# Substitutions in a minibinder against an AraC-type domain protein

The target was an AraC-type arabinose-binding/dimerisation domain-containing protein from Xanthomonadaceae.

Target sequence: MKTRLSLLLAALAATTLVPAAAHEPPATSAPAPRLADLAPPADGASERKVTPIGQYGATRVMQLQLKAGTTMPAHAAPERVLVVVLAGRGSFGFGTEQVPLHGRQVLHMAPGEEHSVNAETDLDLLLVRIDEATSD

Starting binder sequence: MKKKLKLVDTLKVKDSTYFIYKDEDGDYQVIQRKGKRELPYDVEGLKTVRSVLRALAKYPYNKYDDKASLRAVHKGKEMPLKDFLKLVQ

Backbone model:
Amino acid sequence: MKTRLSLLLAALAATTLVPAAAHEPPATSAPAPRLADLAPPADGASERKVTPIGQYGATRVMQLQLKAGTTMPAHAAPERVLVVVLAGRGSFGFGTEQVPLHGRQVLHMAPGEEHSVNAETDLDLLLVRIDEATSD
Amino acid sequence: MKKKLKLVDTLKVKDSTYFIYKDEDGDYQVIQRKGKRELPYDVEGLKTVRSVLRALAKYPYNKYDDKASLRAVHKGKEMPLKDFLKLVQ
């Protein structure tokens, strides 16, 4: 089926729509493992690496690893996102506000909230993306 | 090297115009324009234009917006946002 998770995140890492080498195909089914290992520290081959972890109903969990010096320009998304900083240092930008990050923090972004990301070191993030569907 | 994008729809809500493109791989790419700024809008995992439109129309609501006063412009037609949401459910 599709392996477009990496391509979309590559587009988010660029200022505009950038062709990406999407090499981490997600599973065609929606796996929901009870327990999953996270990816080990990236070896620095890619500016950005996305590892799908699981789909738990309306919640997607993925790991985002950014090489030091990587910038993701301003963008937005429809999900509510919790960003768990697993390791490294960097910052998220919200308009004129810059929020420095380090390990052992959780950052919250509301649906549609514009943000940017800068990795000062190799930055290892777990993204919990919650699709807040309207109840009927 | 840029991939070719085909514009397949647009939606205007509040101060934003959303340009919905389909790329050569069949995935959707969305650009949010606010004034002179253009921002990527992450619609990964959405597989139809209808689902993309629904996601875009749900976002403008917040505690400071009067949802009844918000309007959508789609294919040249202006309507209350809540009516548009009904069309794309």
């Amino acid at each position: 089926m599709k392996t477009r998770l990496s391509l979309l995140l590559a587009a988010l890492a660029a200022t505009t729509l950038v062709p990406a080498a999407a090499h981490e195909p997600p599973a065609t089914s929606a796996p929901a493992p009870r327990l999953a290992d996270l990816a080990p520290p990236a070896d620095g081959a890619s500016e950005r690496k996305v590892t799908p972890i699981g789909q738990y109903g309306a919640t997607r969990v993925m790991q985002l690893q950014l090489k030091a010096g990587t910038t993701m320009p301003a963008h937005a998304a429809p999900e509510r996102v919790l960003v768990v900083v697993l390791a490294g240092r960097g910052s998220f930008g919200f308009g004129t506000e810059q929020v420095p990050l380090h390990g052992r923090q959780v950052l919250h972004m509301a649906p549609g909230e514009e943000h940017s990301v800068n990795a000062e070191t190799d930055l290892d993030l777990l993204l919990v993306r919650i699709d807040e569907a309207t109840s009927d | 090297m840029k991939k070719k994008l085909k514009l397949v729809d647009t939606l205007k809500v509040k101060d934003s115009t959303y340009f919905i493109y389909k790329d050569e791989d069949g995935d959707y790419q969305v650009i949010q324009r606010k004034g002179k700024r253009e921002l990527p809008y992450d619609v990964e995992g959405l597989k139809t234009v209808r689902s993309v439109l629904r996601a875009l129309a749900k976002y403008p609501y917040n505690k400071y917006d009067d949802k009844a006063s918000l309007r959508a412009v789609h294919k040249g037609k202006e309507m209350p946002l809540k009516d548009f949401l009904k069309l794309v459910q």

All structures and outcomes were computed, and none was tested by experiment.

## Trial 1: Gln32→Asn and Glu44→Arg

With Gln32→Asn in its third strand and Glu44→Arg in a loop, the binder ranked lower than the starting sequence. Neither version could be placed reliably on the target, so no contact explained the difference. The starting sequence remained the working design, the best so far.

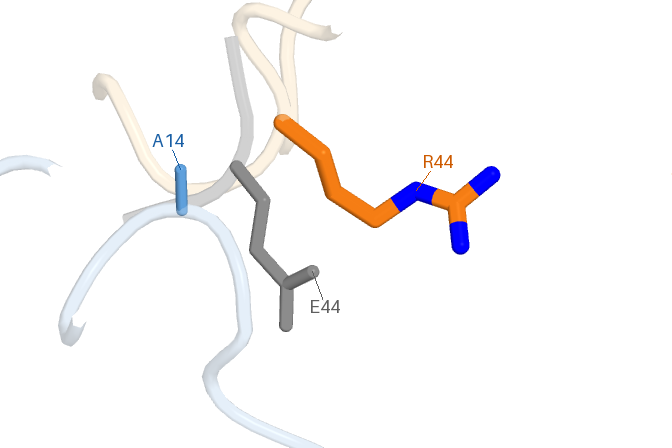
Binder Glu44→Arg near target Ala14, with the old side chain gray, the new one orange and the target blue. Each close-up shows one of several predicted models, with close polar atoms joined by dashes; only those that persist from model to model count as bonds in the text.

## Trial 2: Arg50→Lys and His74→Tyr

Combining Arg50→Lys in the first helix with His74→Tyr in the fifth strand ranked higher, and both were carried forward. The binder now had a credible position on the target, although neither new residue made a consistent contact. Any benefit was presumably indirect and could not be assigned to either substitution.

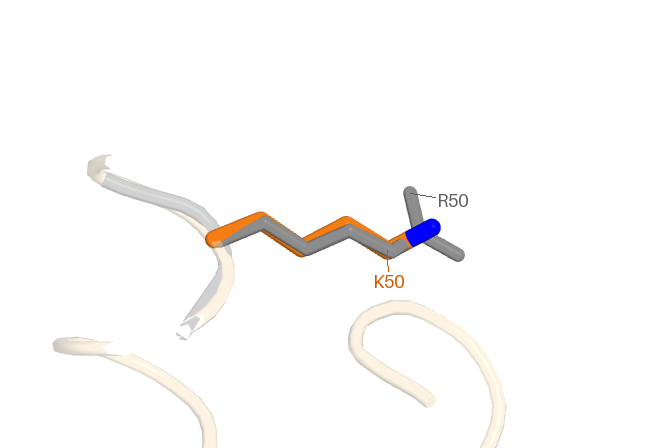
Binder Arg50→Lys, with no target residue close enough to draw.

## Trial 3: Glu44→Pro and Leu56→Met

The variant carrying Glu44→Pro and Leu56→Met scored below the working design. Binder Glu44 had rested against target Val50 and Met62, with a backbone hydrogen bond to target Arg60. Proline kept that bond and the Met62 contact but traded Val50 for target Arg129. The binder shifted, bringing its Met56 and Val43 against target Pro78. These gains may not have made up for losing a flexible, acidic side chain among arginines.

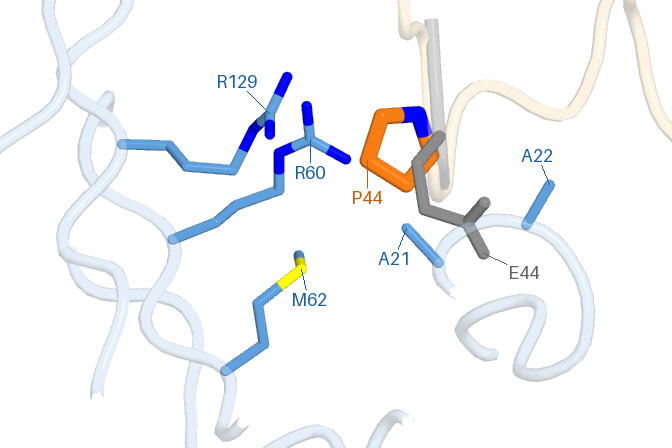
Binder Glu44→Pro with target Ala21, Ala22, Arg60, Met62 and Arg129.

## Trial 4: Ala55→Glu

Predicted affinity fell sharply with Ala55→Glu. This alanine, in the binder's first helix, had sat against target Pro78, and the variant had no dependable placement. A methyl group suits close packing on a proline ring, whereas glutamate was probably too large and brought negative charge near target Glu79 and Asp131.

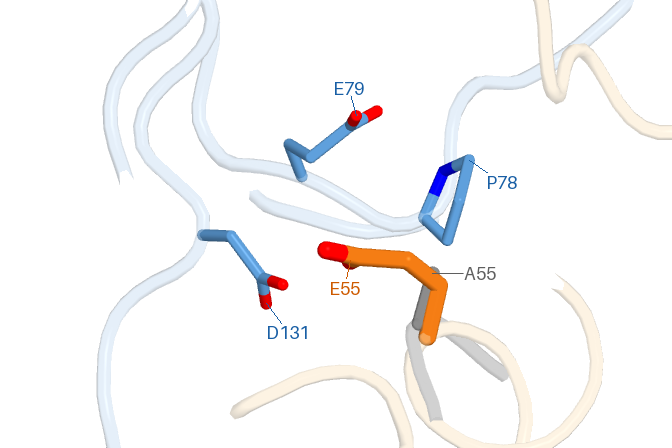
Binder Ala55→Glu with target Pro78, Glu79 and Asp131.

## Trial 5: Lys58→Glu

Lys58→Glu, on the same helix, ranked far worse. Binder Lys58 had formed a salt bridge with target Asp131, and after the substitution the binding mode became uncertain. Reversing the charge likely turned attraction to this acidic loop into repulsion.

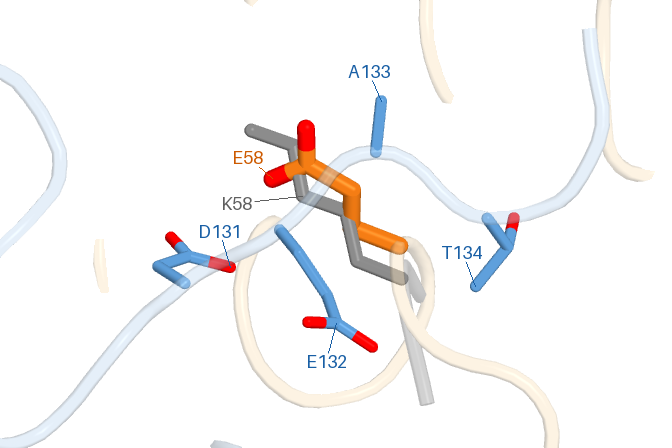
Binder Lys58→Glu with target Asp131, Glu132, Ala133 and Thr134.

## Trial 6: Arg37→Tyr and Leu39→Lys

Together, Arg37→Tyr and Leu39→Lys in the fourth strand scored far below the working design. Binder Arg37 had formed a salt bridge with target Glu114, while Leu39 lay against target Ala74, His75 and Glu114. No reliable complex emerged. Either removing the arginine's charge or putting a charge in leucine's nonpolar place could have been responsible.

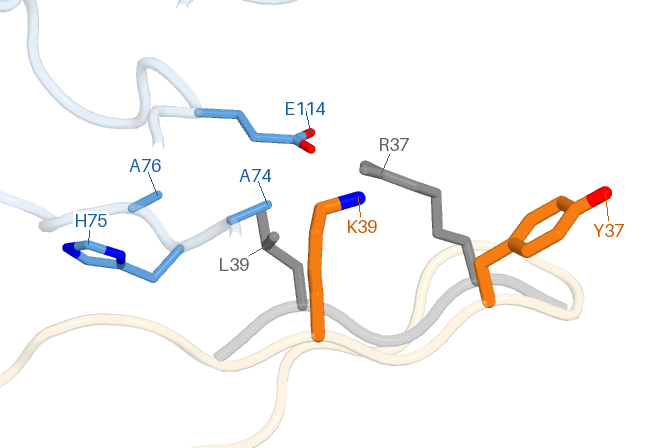
Binder Arg37→Tyr and Leu39→Lys with target Ala74, His75, Ala76 and Glu114.

## Trial 7: Gly45→Ser

The Gly45→Ser variant was predicted to bind much worse. This loop glycine had only grazed target Arg60, yet serine left the binder without a well-defined position. So slight a contact explained little; the loop may have needed a backbone conformation, or a tight fit, that only glycine allowed.

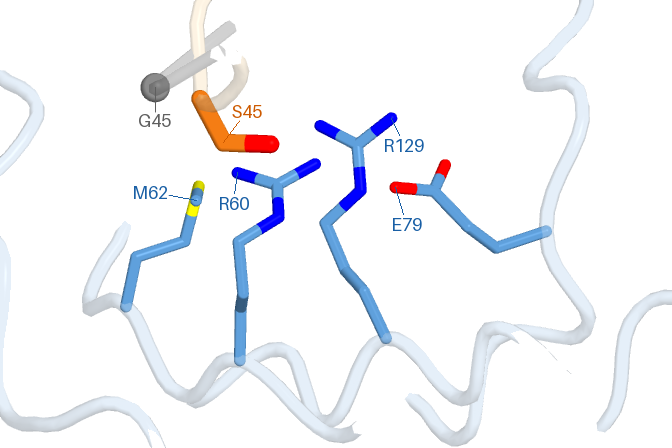
Binder Gly45→Ser with target Arg60, Met62, Glu79 and Arg129.

## Trial 8: Tyr41→Thr and Lys67→Met

Two loop substitutions, Tyr41→Thr and Lys67→Met, ranked far lower. Binder Tyr41 had covered target Ala76, Ala77, Pro78 and Gly112, whereas Lys67 merely brushed target Thr134. The variant could not be docked with confidence. Threonine is too short to span that patch, making it the likelier cause, although it was not tested alone.

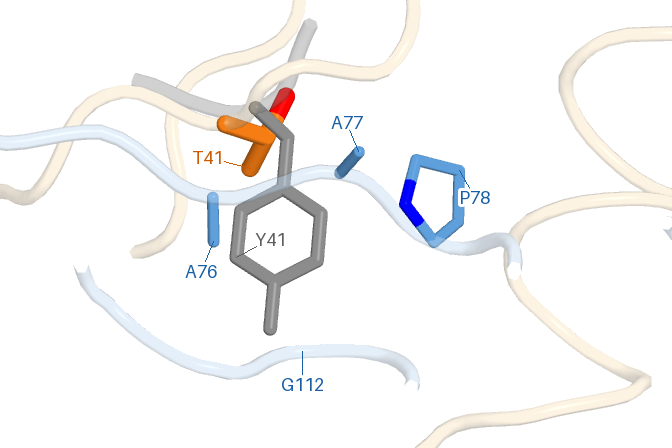
Binder Tyr41→Thr with target Ala76, Ala77, Pro78 and Gly112.

## Trial 9: Asp27→Glu and Tyr41→Phe

Predicted affinity rose sharply with Asp27→Glu and Tyr41→Phe, and both entered the working design. Binder position 27, in the third strand, made no lasting target contact before or after. Phe41 covered the same target residues as tyrosine, and a ring without a hydroxyl plausibly suited that largely nonpolar surface, though the substitutions were not separated.

The binder also shifted, engaging more of its first helix. Its Lys58 gained a hydrogen bond to the backbone of target Glu132, Tyr59 met target Pro78, and Tyr61 met target Thr134.

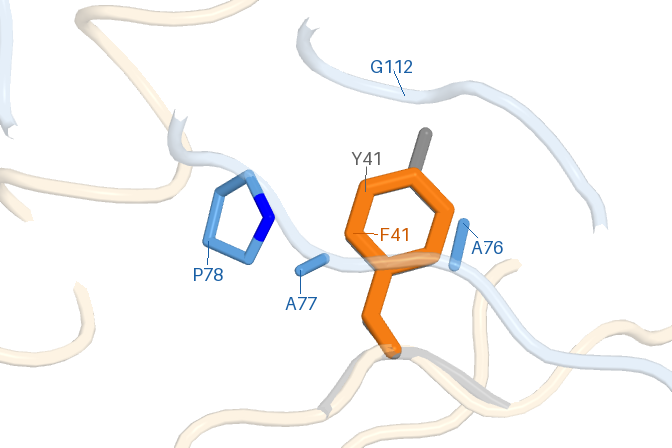
Binder Tyr41→Phe with target Ala76, Ala77, Pro78 and Gly112.

## Trial 10: Pro40→Phe and Tyr61→His

Pairing Pro40→Phe with Tyr61→His ranked far worse. Like proline, binder Phe40 touched target His75 and shared a backbone hydrogen bond with target Ala76. His61, however, lost tyrosine's contact with target Thr134. As the binder moved, its Leu85 reached Thr134, but its Asn62 no longer bonded to the backbone of target Ala133. The losses pointed to the helix, without excluding a cost from replacing the rigid proline.

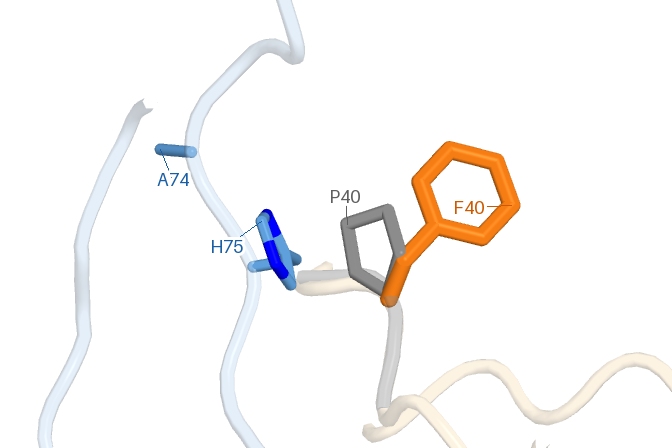
Binder Pro40→Phe with target Ala74 and His75.

## Trial 11: Arg37→Tyr and Phe41→Tyr

Arg37→Tyr with the reversion Phe41→Tyr scored far below the working design, and the binder's placement became unreliable. The substitutions removed the charge that paired with target Glu114 and returned a hydroxyl to the ring over target Ala76, Ala77, Pro78 and Gly112. Tyr41 had supported a defined complex earlier, which cast suspicion on Tyr37, but both may have contributed.

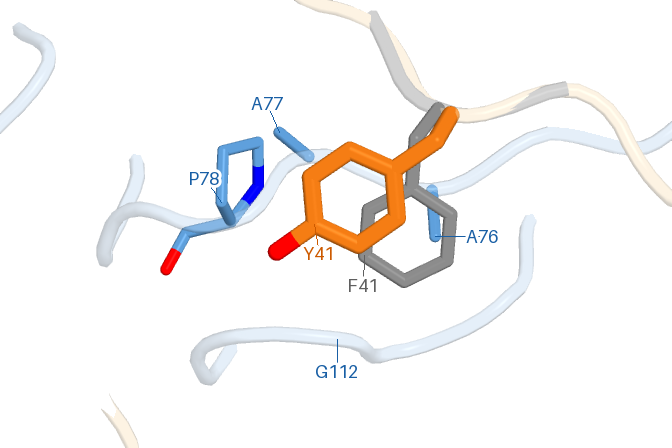
Binder Phe41→Tyr with target Ala76, Ala77, Pro78 and Gly112.

## Trial 12: Leu39→Tyr and Asn62→Asp

With Leu39→Tyr and Asn62→Asp, predicted affinity fell steeply. The binder adopted a different orientation, in which Tyr39 retained leucine's partners and added target Ala76. Binder Asp62 lost asparagine's hydrogen bond to the backbone of target Ala133. Aspartate lacks the amide's hydrogen-bond donor and may have been repelled by the acidic loop, though the bulkier Tyr39 could also have displaced the binder.

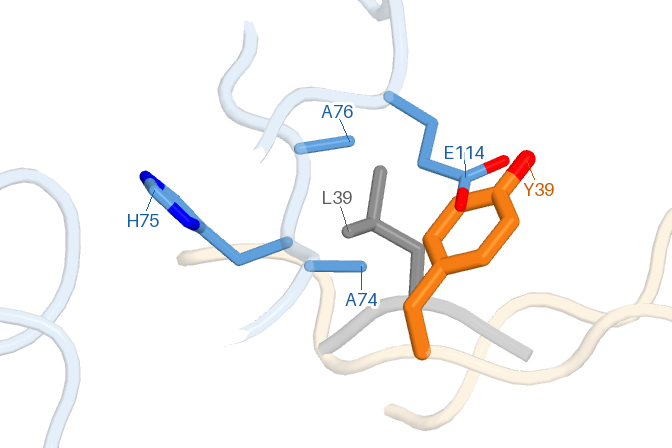
Binder Leu39→Tyr with target Ala74, His75, Ala76 and Glu114.

## Trial 13: Ala57→Gly

Ala57→Gly ranked lower. Neither residue held a contact with the target, but the binder shifted, and its Lys58 and Asn62 lost their hydrogen bonds to the backbone of target Glu132 and Ala133, respectively. Glycine tends to destabilize helices and may have loosened the one presenting those side chains.

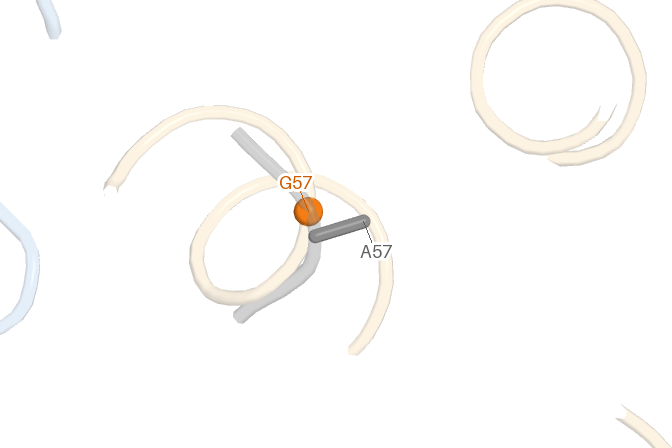
Binder Ala57→Gly, with no target residue within drawing range.

## Trial 14: Arg37→Leu and Leu46→Met

The combination of Arg37→Leu and Leu46→Met was predicted to bind far worse, and it yielded no trustworthy arrangement. Leucine could not replace binder Arg37 in the salt bridge with target Glu114. Methionine kept the nonpolar character of the binder's loop residue Leu46 but may have fitted differently against target Arg60. Their separate effects remained unknown.

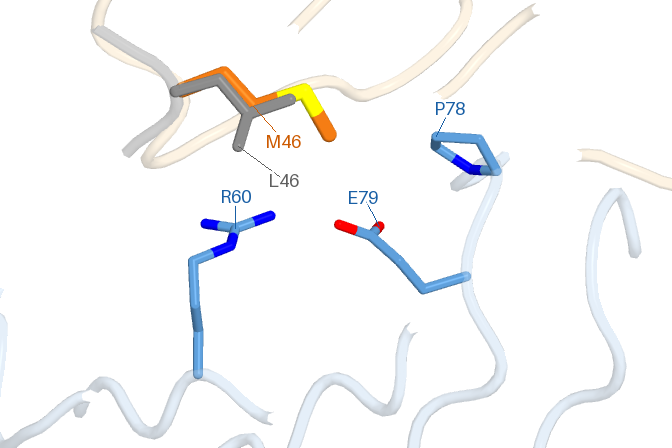
Binder Leu46→Met with target Arg60, Pro78 and Glu79.

## Trial 15: Leu46→Glu and Ala55→Tyr

Leu46→Glu and Ala55→Tyr together ranked much lower, leaving the complex unresolved. Binder Leu46 had leaned on target Arg60, and glutamate offered an opposite charge at the expense of nonpolar surface. Tyrosine probably crowded the site where binder Ala55 had met target Pro78. Both larger residues tried at position 55 thus accompanied steep losses, consistent with limited room.

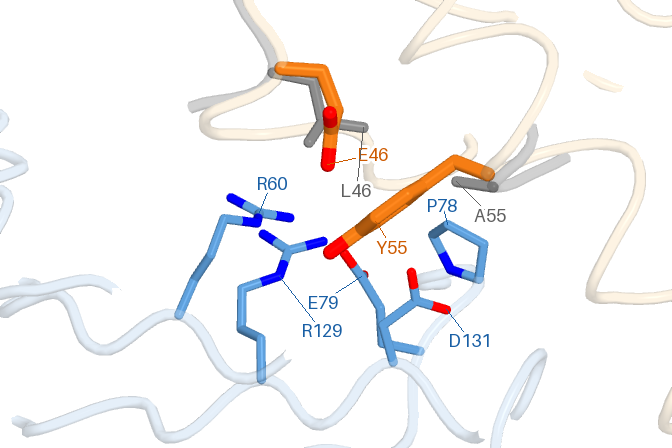
Binder Leu46→Glu and Ala55→Tyr with target Arg60, Pro78, Glu79, Arg129 and Asp131.

## Trial 16: Asp42→Glu and Tyr59→Arg

A variant with Asp42→Glu and Tyr59→Arg scored far below the working design and could not be positioned reliably. Binder Asp42, in a loop, had made backbone hydrogen bonds to target Ala76 and Arg129, and a salt bridge with that arginine. Binder Tyr59 had covered target Pro78, Pro111 and Gly112. The longer acid may have misplaced its charge, while arginine may have matched the prolines less well than an aromatic ring.

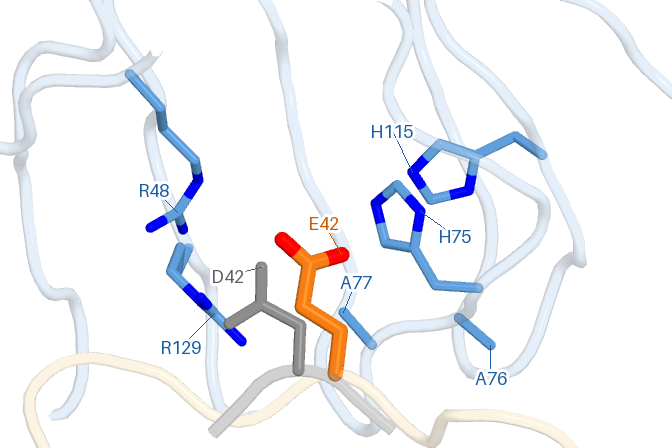
Binder Asp42→Glu with target Arg48, His75, Ala76, Ala77, His115 and Arg129.

## Trial 17: Asp42→Phe and Lys82→Tyr

Predicted affinity dropped markedly with Asp42→Phe and Lys82→Tyr. Binder Phe42 kept the backbone bond to target Ala76 and touched target His75, but lost both links to target Arg129. The binder shifted: its Glu44 paired with Arg129 while leaving target Val50 and Met62, and its Leu46 left target Arg60. In the second helix, Tyr82 lost only lysine's marginal contact with target Asp136, so the missing aspartate seemed the likelier cause.

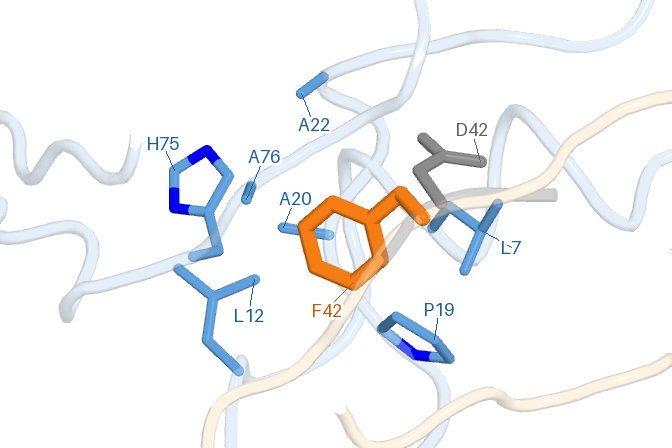
Binder Asp42→Phe with target Leu7, Leu12, Pro19, Ala20, Ala22, His75 and Ala76.

## Trial 18: Pro60→Glu

Pro60→Glu ranked higher and was kept. Neither residue engaged the target consistently, but the binder shifted and its Lys58 gained contact with target Ala133. Proline cannot donate a backbone hydrogen bond, so replacing it may have let the first helix sit more favorably.

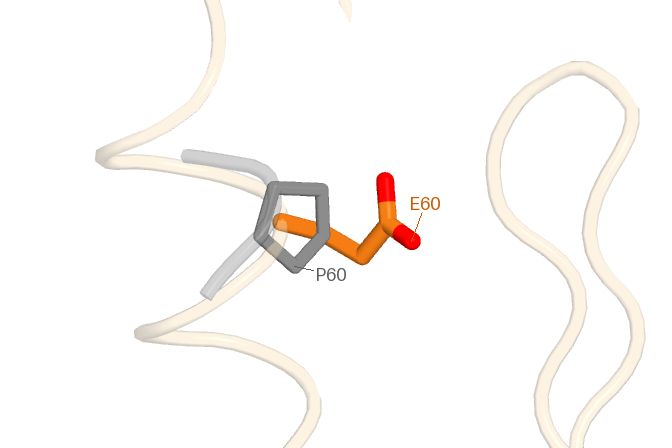
Binder Pro60→Glu, with no target residue near enough to show.

## The final design

The best design carried Asp27→Glu, Tyr41→Phe, Arg50→Lys, Pro60→Glu and His74→Tyr. It ranked far above the start and had a confidently predicted interface.

Final binder sequence: MKKKLKLVDTLKVKDSTYFIYKDEDGEYQVIQRKGKRELPFDVEGLKTVKSVLRALAKYEYNKYDDKASLRAVYKGKEMPLKDFLKLVQ

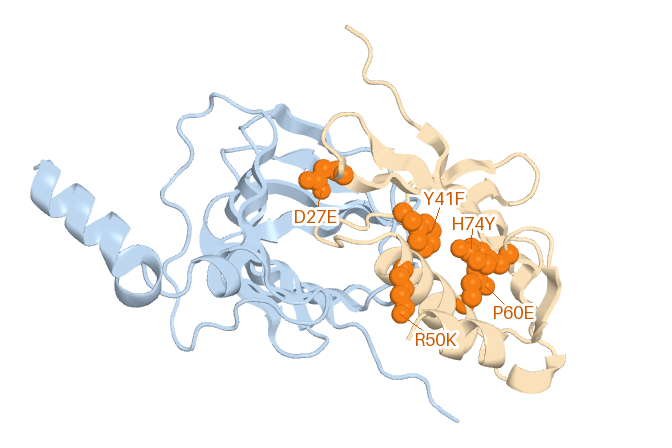
The final complex, with the target pale blue, the binder pale orange and side chains differing from the start as orange spheres.

## What the predictions favored

One part of the interface came from the binder's fourth strand and following loop. The predictions favored nonpolar Leu39 against target Ala74, His75 and Glu114, and aromatic Phe41 over target Ala76 to Pro78 and Gly112. The backbones of binder Pro40 and Asp42 bonded to target Ala76. Acidic side chains suited the target's arginines, with binder Asp42 pairing with Arg129 and Glu44 with Arg48. Binder Gly45 appeared to need its small size, and Leu46 rested on target Arg60.

The binder's first helix supplied the rest: small Ala55 against target Pro78, positive Lys58 at target Asp131, and aromatic Tyr59 over target Pro78 and Pro111. Binder Tyr61 lay against target Thr134, and the neutral amide Asn62 bonded to the backbone of target Ala133.

Single substitutions argued against glutamate at binder positions 55 and 58, serine at 45, and glycine at 57 or proline at 60 within the helix. Paired substitutions gave weaker grounds to avoid replacing Leu39, Asp42 or Leu46, or losing the ring at 41. The same caution applied to binder Arg37: every variant lacking it ranked far lower, although its salt bridge was not among the final contacts.